Changing a nanobody against a DUF4325 domain-containing protein

The nanobody covers a largely hydrophobic surface on a DUF4325 domain-containing protein from Methylobacteriaceae, spanning an N-terminal strand, a short helix, a loop and one face of a second helix. All structures and outcomes here are computed predictions, not laboratory measurements.

Target sequence: MVIRIIDIVPGADTGTQGNIVYLCLKKLLETNHVVIVSFEDIETATSSFVNAAFVQLLDVLSFLEFKDRIKVTKSGKQINDMIKTRMLQESSKIAA

Starting nanobody: EVQLVESGGGLVQAGGSLRLSCVASGIILGPFSQAWYRQPPGNERDWVATIFRGLSFSADSVKGRFTVSRDNAKNTLYLQMNSLEPEDTATYYCWDNGNKIWGQGTLVTVSS

Predicted complex (target, then binder):
């Protein structure tokens, strides 16, 4: 399953936009083992967006499941760095 | 030429129900994401519910009480609101993400 964030919300700027994407991903993961998430036409993402959309998925997925089941595409360096940093920081807090 | 027009707002007692409609003209809703937002008096506009590719999602504050749906034949988005509470009092706005347009809003007042 491939989705574009820009088709769901106007951008990757707010926590609310991120939460809408999170709820969409959570439903898609019920019927799809892998969801490909495209940042096409989105140049940057805020930490608020990334926390809501992706970090929040750690409430229902392990970090290994997240890496296996969520694939990010068409994202620039800023977006990739933001996602990597936030996910690694939060996964280290959860790991026992 | 392109517009969204909300209707169905009004005064209702707590525990009651309303159905809001959003009729689109000049565009076709079906291939895009649409949403309902609300603005309580003196507050910022809050997300309520979204429909995308036949999937629907709602904010925690309205989950189980509000249902978003779309009738493609009528080019109309709906919000079914049940078990209304005074905290649901707001102006409700329709949003079409495909064309980046807002409706003008319809007022819902829930009295205790």
């Amino acid at each position: 399953m491939v989705i574009r964030i820009i088709d769901i919300v106007p951008g990757a700027d707010t926590g609310t936009q991120g939460n809408i994407v999170y709820l969409c991903l959570k439903k898609l993961l019920e019927t799809n083992h892998v969801v490909i998430v495209s940042f096409e036409d989105i140049e940057t993402a805020t930490s608020s967006f990334v926390n809501a959309a992706f970090v929040q998925l750690l409430d229902v997925l392990s970090f290994l499941e997240f890496k296996d089941r969520i694939k990010v595409t068409k994202s620039g360096k800023q977006i990739n760095d933001m996602i990597k940093t936030r996910m690694l920081q939060e996964s280290s807090k959860i790991a026992a | 030429e392109v517009q969204l027009v909300e209707s169905g707002g009004g005064l209702v007692q707590a525990g009651g129900s309303l159905r809001l409609s959003c009729v689109a003209s000049g565009i076709i809703l079906g291939p895009f994401s649409q949403a309902w937002y609300r603005q309580p008096p003196g507050n910022e506009r809050d997300w309520v519910a979204t429909i995308f590719r036949g999937l629907s999602f709602s904010a925690d504050s309205v989950k189980g009480r509000f249902t978003v749906s779309r009738d493609n034949a009528k080019n109309t988005l709906y919000l079914q609101m049940n078990s209304l509470e005074p905290e649901d009092t707001a102006t409700y706005y329709c949003w079409d993400n495909g064309n980046k347009i807002w409706g003008q809003g319809t007022l819902v007042t829930v009295s205790s």

Residues are numbered sequentially along each chain, not by an antibody scheme. On the target, the strand carries Met1, Val2 and Ile3; the short helix Ile6, Asp7 and Ile8; the loop Val9 and Pro10; and the second helix Thr16, Asn19, Ile20, Leu23, Cys24, Lys27 and Leu28. Every change is in the binder, and each variant is compared with its parent, the best design so far.

1. In CDR1, Ser33 rests against target Ile8 and hydrogen-bonds to its backbone. Is S33H expected to enhance or reduce affinity? Result: It is expected to reduce it greatly, so the parent stays. The variant cannot be placed reliably on the target, but a histidine ring may be too large for this spot.

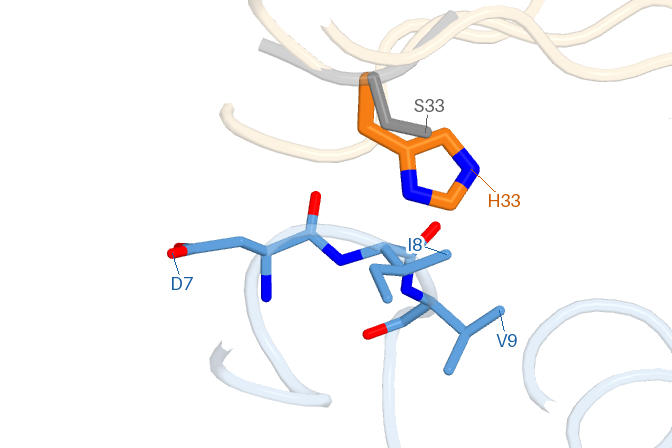
S33H laid onto the parent's pose near target Asp7, Ile8 and Val9, with the old side chain gray, the new one orange and target residues blue. In every panel, a dashed line is a polar contact in that particular model; the discussion ignores those that don't recur across predictions.

2. In CDR2, Phe57 lies against target Leu23, Cys24 and Lys27. Does F57V make a better or a worse binder? Result: A better one, as predicted, and it becomes the parent. Valine touches the same residues, while binder Phe52 loses target Cys24. A compact hydrophobic group may fit this helix face more easily than a ring.

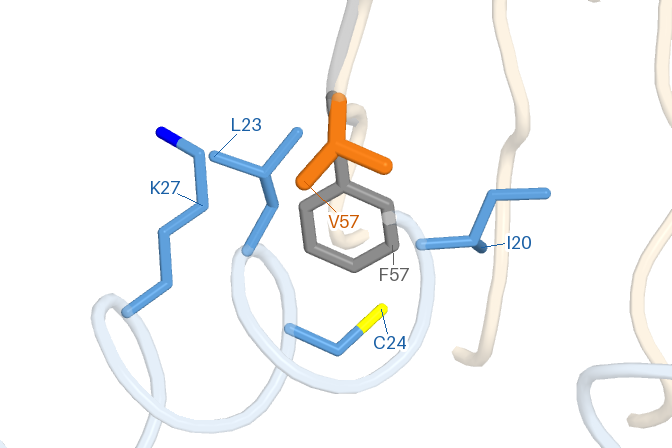
F57V beside target Ile20, Leu23, Cys24 and Lys27.

3. Thr50 in CDR2 contacts target Ile20. Which is modelled to bind more tightly, the T50F variant or the parent? Result: The parent, by far. Phe50 meets target Ile8 and Cys24 instead. Binder Leu55 gains helix contacts, but Trp47, Phe52 and Arg53 lose target Thr16, Ile8 and Val2, respectively. The added bulk probably disturbs the surrounding fit.

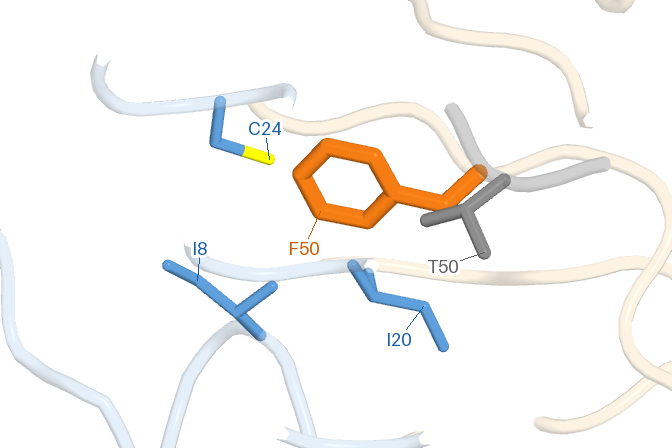
T50F with target Ile8, Ile20 and Cys24.

4. Gly54 in CDR2 has no consistent target contact, and Lys100 in CDR3 touches target Pro10. Are G54D and K100R together likely to make the binder stickier? Result: Yes, it is predicted to be stickier, and both are carried forward. Asp54 finds no lasting partner, while Arg100 keeps the Pro10 contact and adds a hydrogen bond to its backbone. That bond may explain the gain, though neither change is tested alone.

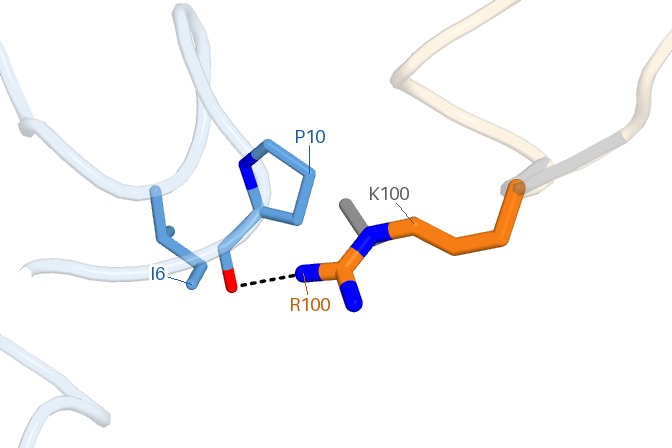
K100R near target Ile6 and Pro10.

5. In CDR2, Phe52 covers target Ile3, Asp7 and Ile8, and Ser56 grazes target Lys27. Should F52Y with S56A raise or lower affinity? Result: Neither is expected, and the parent stays. Tyr52 keeps Asp7 and Ile8 but loses Ile3, and Ala56 still only skims Lys27. The retained ring probably preserves the main packing.

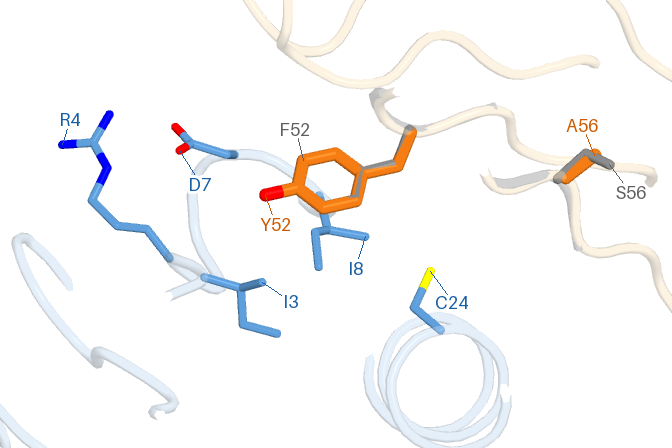
F52Y and S56A, with target Ile3, Arg4, Asp7, Ile8 and Cys24.

6. Ser58 in CDR2 only brushes target Leu23. Is the binder better or worse with S58Y? Result: Neither; it is predicted to stay comparable, and the change is dropped. Tyrosine also hardly reaches Leu23, so its ring seems to go unused. Binder Ser33 gains a backbone-to-backbone hydrogen bond with target Asp7, without evident benefit.

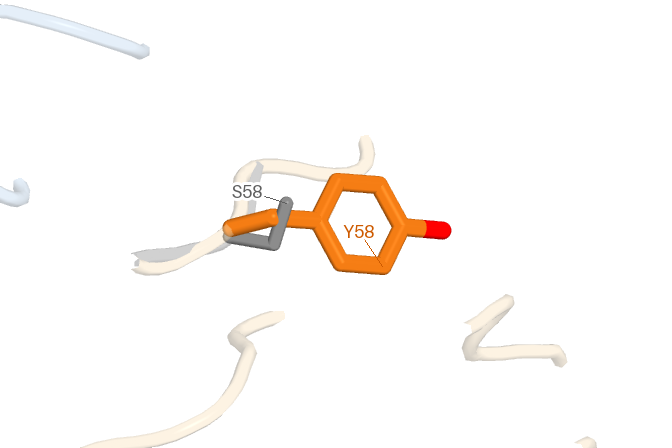
S58Y, with no target residue close enough to draw.

7. Binder Ser56 is in marginal contact with target Lys27. Does the S56T variant or the parent bind more tightly? Result: They look equivalent in the prediction, so serine stays. Thr56 makes a backbone hydrogen bond to Lys27, which may add little at the edge of the site, where water competes.

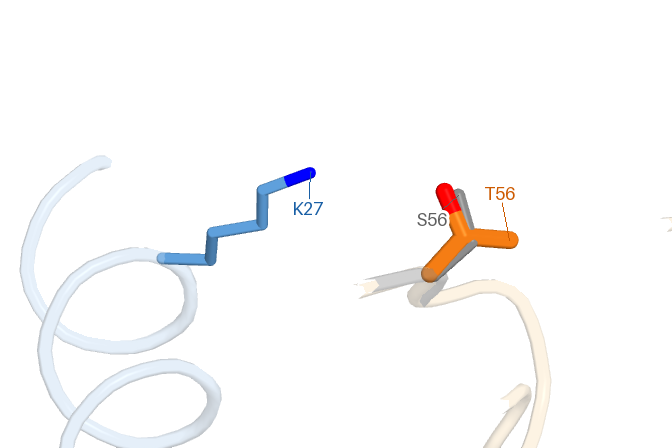
S56T beside target Lys27.

8. Binder Ser58 sits just within reach of target Leu23. Is S58N likely to make the binder stickier? Result: No, predicted binding is unchanged, and the parent stays. Asparagine remains peripheral, which may be why it matters little, although binder Ser56 gains a backbone hydrogen bond to target Lys27.

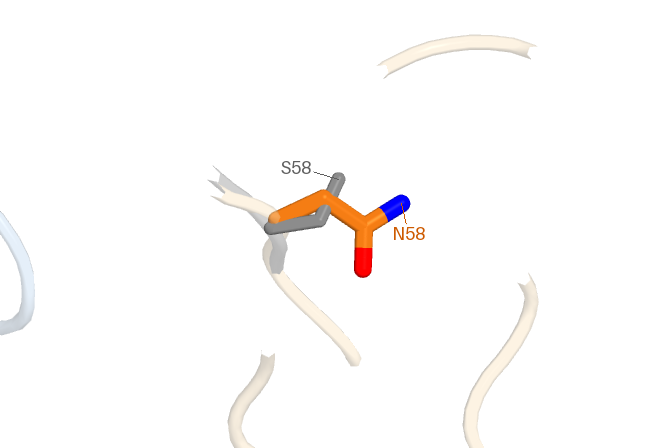
S58N, with no target residue near enough to show.

9. Binder Phe52 lies over target Ile3, Asp7 and Ile8. Is F52W expected to enhance or reduce affinity? Result: It is expected to do neither, so phenylalanine stays. Tryptophan covers the same residues. Target Asp7 gains a contact with binder Phe32 and a backbone hydrogen bond with binder Ser33, while binder Arg53 loses its bond to target Val2. These shifts may offset one another.

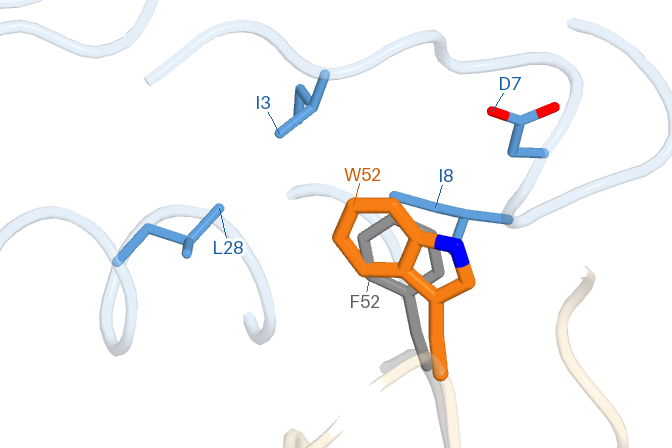
F52W among target Ile3, Asp7, Ile8 and Leu28.

10. Phe32 in CDR1 makes no persistent contact with the target. Does F32A give a better or a worse binder? Result: A better binder by prediction, and the new parent. Ala32 settles against target Asp7, and binder Ser33 gains hydrogen bonds to the Asp7 backbone, including one through its own backbone. Removing the ring plausibly lets CDR1 sit closer to the short helix.

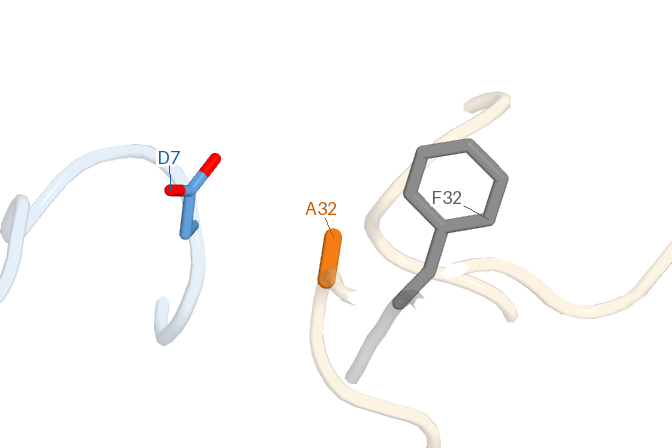
F32A next to target Asp7.

11. Binder Ser33 now bonds to the backbone of target Asp7 and Ile8 and rests on Ile8, while binder Arg53 bonds to the backbone of target Val2. Which binds more tightly, the variant with S33A and R53M or the parent? Result: Neither, as modelled, so the parent stays. Ala33 keeps the backbone-to-backbone bond with Asp7 and the Ile8 packing, while Met53 merely grazes target Met1 and Leu28. The lost hydrogen bonds appear dispensable, though the changes could mask each other.

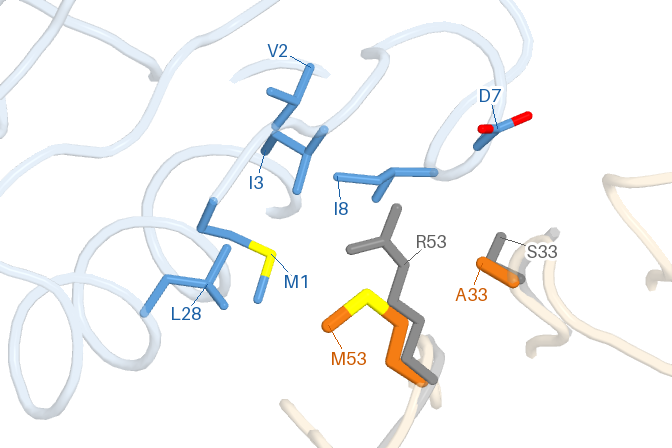
S33A and R53M with target Met1, Val2, Ile3, Asp7, Ile8 and Leu28.

12. Binder Phe52 still contacts target Ile3, Asp7 and Ile8. Is F52Y alone likely to make the binder stickier? Result: No, computed binding is about the same, and the change is not kept. Tyrosine again holds Asp7 and Ile8 without Ile3, suggesting that the Ile3 contact is optional.

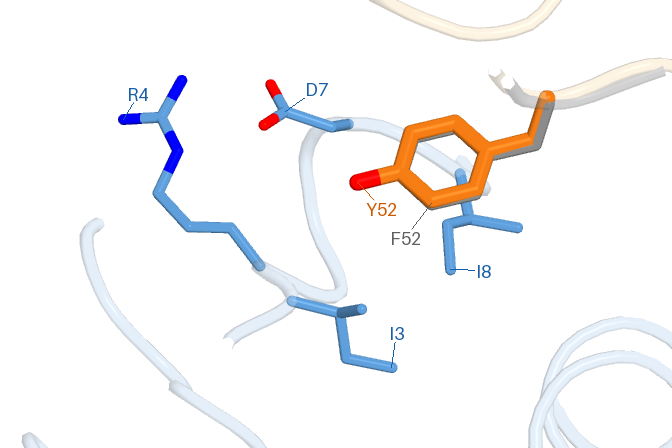
F52Y near target Ile3, Arg4, Asp7 and Ile8.

13. Binder Ser56 scarcely meets target Lys27. Should S56W strengthen or weaken affinity? Result: Neither is expected, and the parent stays. Trp56 makes a backbone hydrogen bond to Lys27, and binder Trp47 loses target Thr16. The large ring gains no packing, so it probably points away from the target.

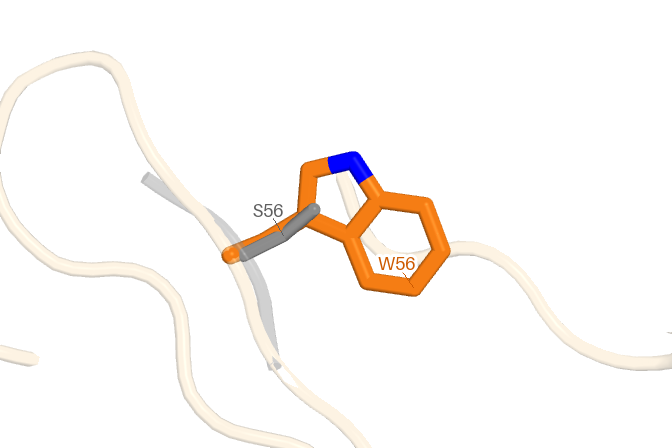
S56W, with no target residue within drawing range.

14. In CDR2, Leu55 sits against target Cys24, Lys27 and Leu28, and Ser58 brushes target Leu23. Do L55F and S58Y make the binder better or worse? Result: Neither; it is predicted to be comparable, and both are dropped. Phe55 keeps the same partners, Tyr58 stays marginal, and binder Val57 loses target Lys27. Position 55 seems to have room for either hydrophobic side chain.

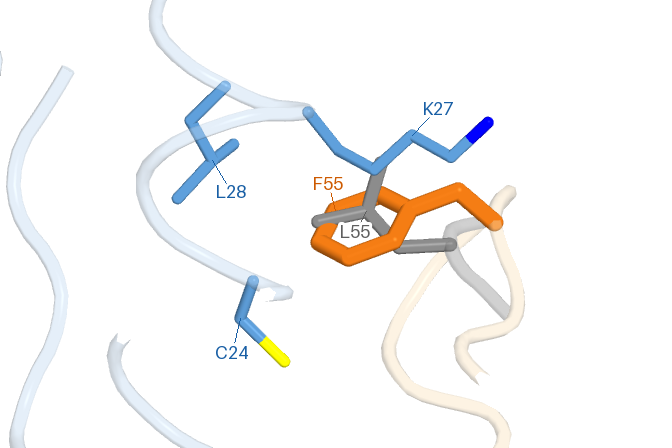
L55F against target Cys24, Lys27 and Leu28.

15. Asn97 in CDR3 hydrogen-bonds to the backbone of target Ile6 and Asp7 and touches Val9. Which holds the target more tightly, the N97G variant or the parent? Result: The parent, by a wide predicted margin. Gly97 only skims Ile6 and Asp7. Binder Trp95 and Arg100 gain packing nearby, but Arg100 loses its bond to target Pro10, and binder Trp47 and Thr50 lose target Thr16 and Ile20, respectively. The asparagine amide probably anchors CDR3 at the end of the short helix, which glycine cannot do.

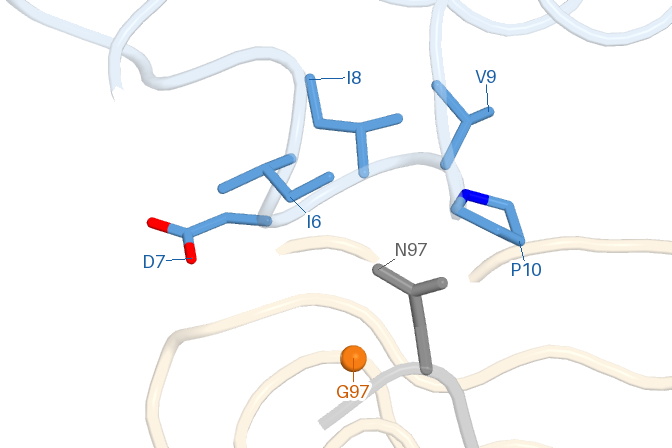
N97G beside target Ile6, Asp7, Ile8, Val9 and Pro10.

16. Binder Thr50 still rests on target Ile20. Is T50F likely to make the current parent stickier? Result: No, it is predicted to be far less sticky, so threonine stays. Phe50 touches target Ile20 and Cys24, but binder Trp47, Arg53 and Val57 lose target Thr16, Val2 and Cys24, respectively. Crowding is again the likely cause.

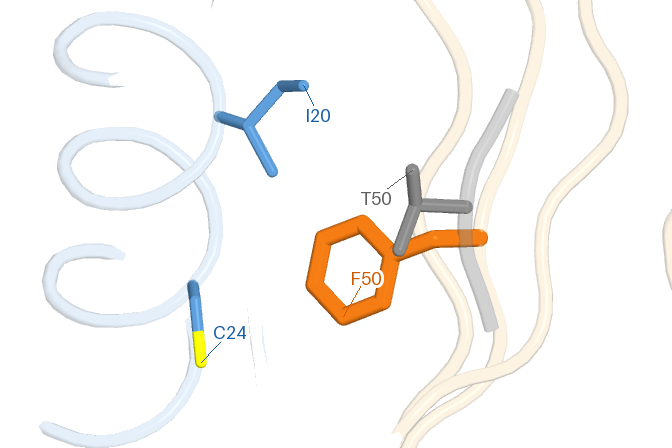
T50F with target Ile20 and Cys24.

17. Binder Arg53 hydrogen-bonds to the backbone of target Val2. Is R53S expected to enhance or reduce affinity? Result: It is expected to do neither, and the parent stays. Ser53 has no stable target contact, which suggests that the bond to the strand contributes little.

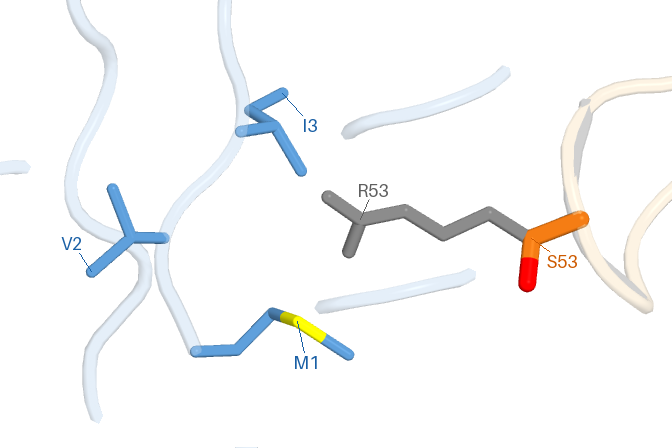
R53S near target Met1, Val2 and Ile3.

18. Binder Phe52 covers target Ile3, Asp7 and Ile8, and binder Val57 meets target Leu23, Cys24 and Lys27. Do F52N and V57Q make a better or a worse binder? Result: A far worse one in the prediction, so neither is kept. No dependable bound arrangement emerges to explain this. Polar amides probably suit these mostly hydrophobic patches poorly, but the loss cannot be assigned to either change alone.

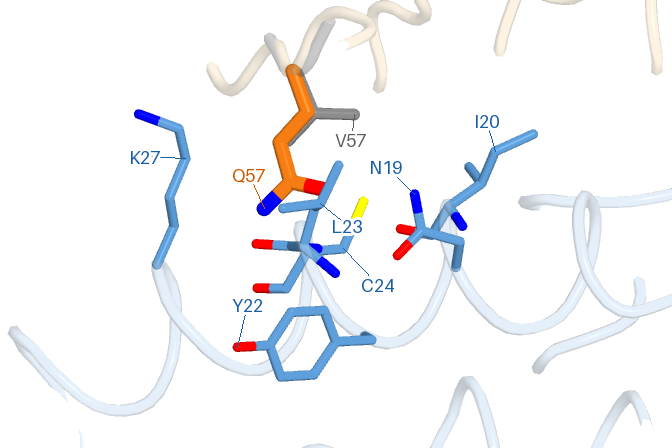
V57Q laid onto the parent's pose, with target Asn19, Ile20, Tyr22, Leu23, Cys24 and Lys27.

The best design is variant 10, which carries F32A, G54D, F57V and K100R. It is predicted to bind far better than the starting nanobody, and its interface is modelled with confidence.

Final nanobody: EVQLVESGGGLVQAGGSLRLSCVASGIILGPASQAWYRQPPGNERDWVATIFRDLSVSADSVKGRFTVSRDNAKNTLYLQMNSLEPEDTATYYCWDNGNRIWGQGTLVTVSS

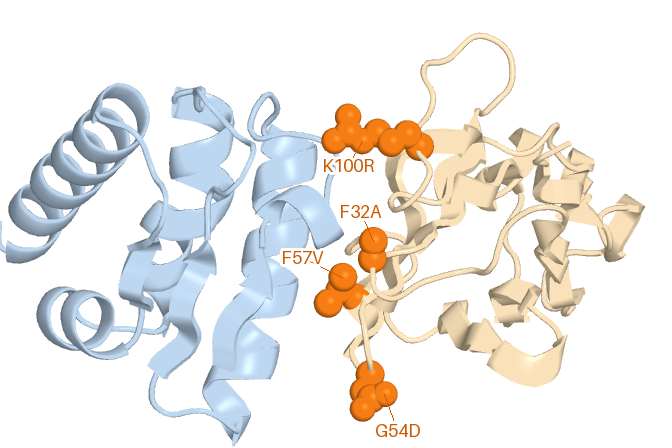
The whole final complex, with the target pale blue, the binder pale orange and side chains that differ from the start as orange spheres.

What does this target want from a binder? Along its second helix, the predictions favor packing from binder Trp47, Thr50, Leu55 and Val57, with compact side chains at 50 and 57. Over target Asp7 and Ile8, phenylalanine, tyrosine and tryptophan serve comparably at binder position 52, while small residues are favored at 32 and 33. In CDR3, the favored arrangement has Asn97 bonding to the short helix's backbone, with Trp95 and Arg100 on target Pro10, although the gain with Arg100 is seen only alongside Asp54.

Binder positions 53, 56 and 58 accept the changes tried without predicted benefit. The predictions argue against bulky rings at 33 or 50, removing the amide at 97, and making 52 and 57 polar together.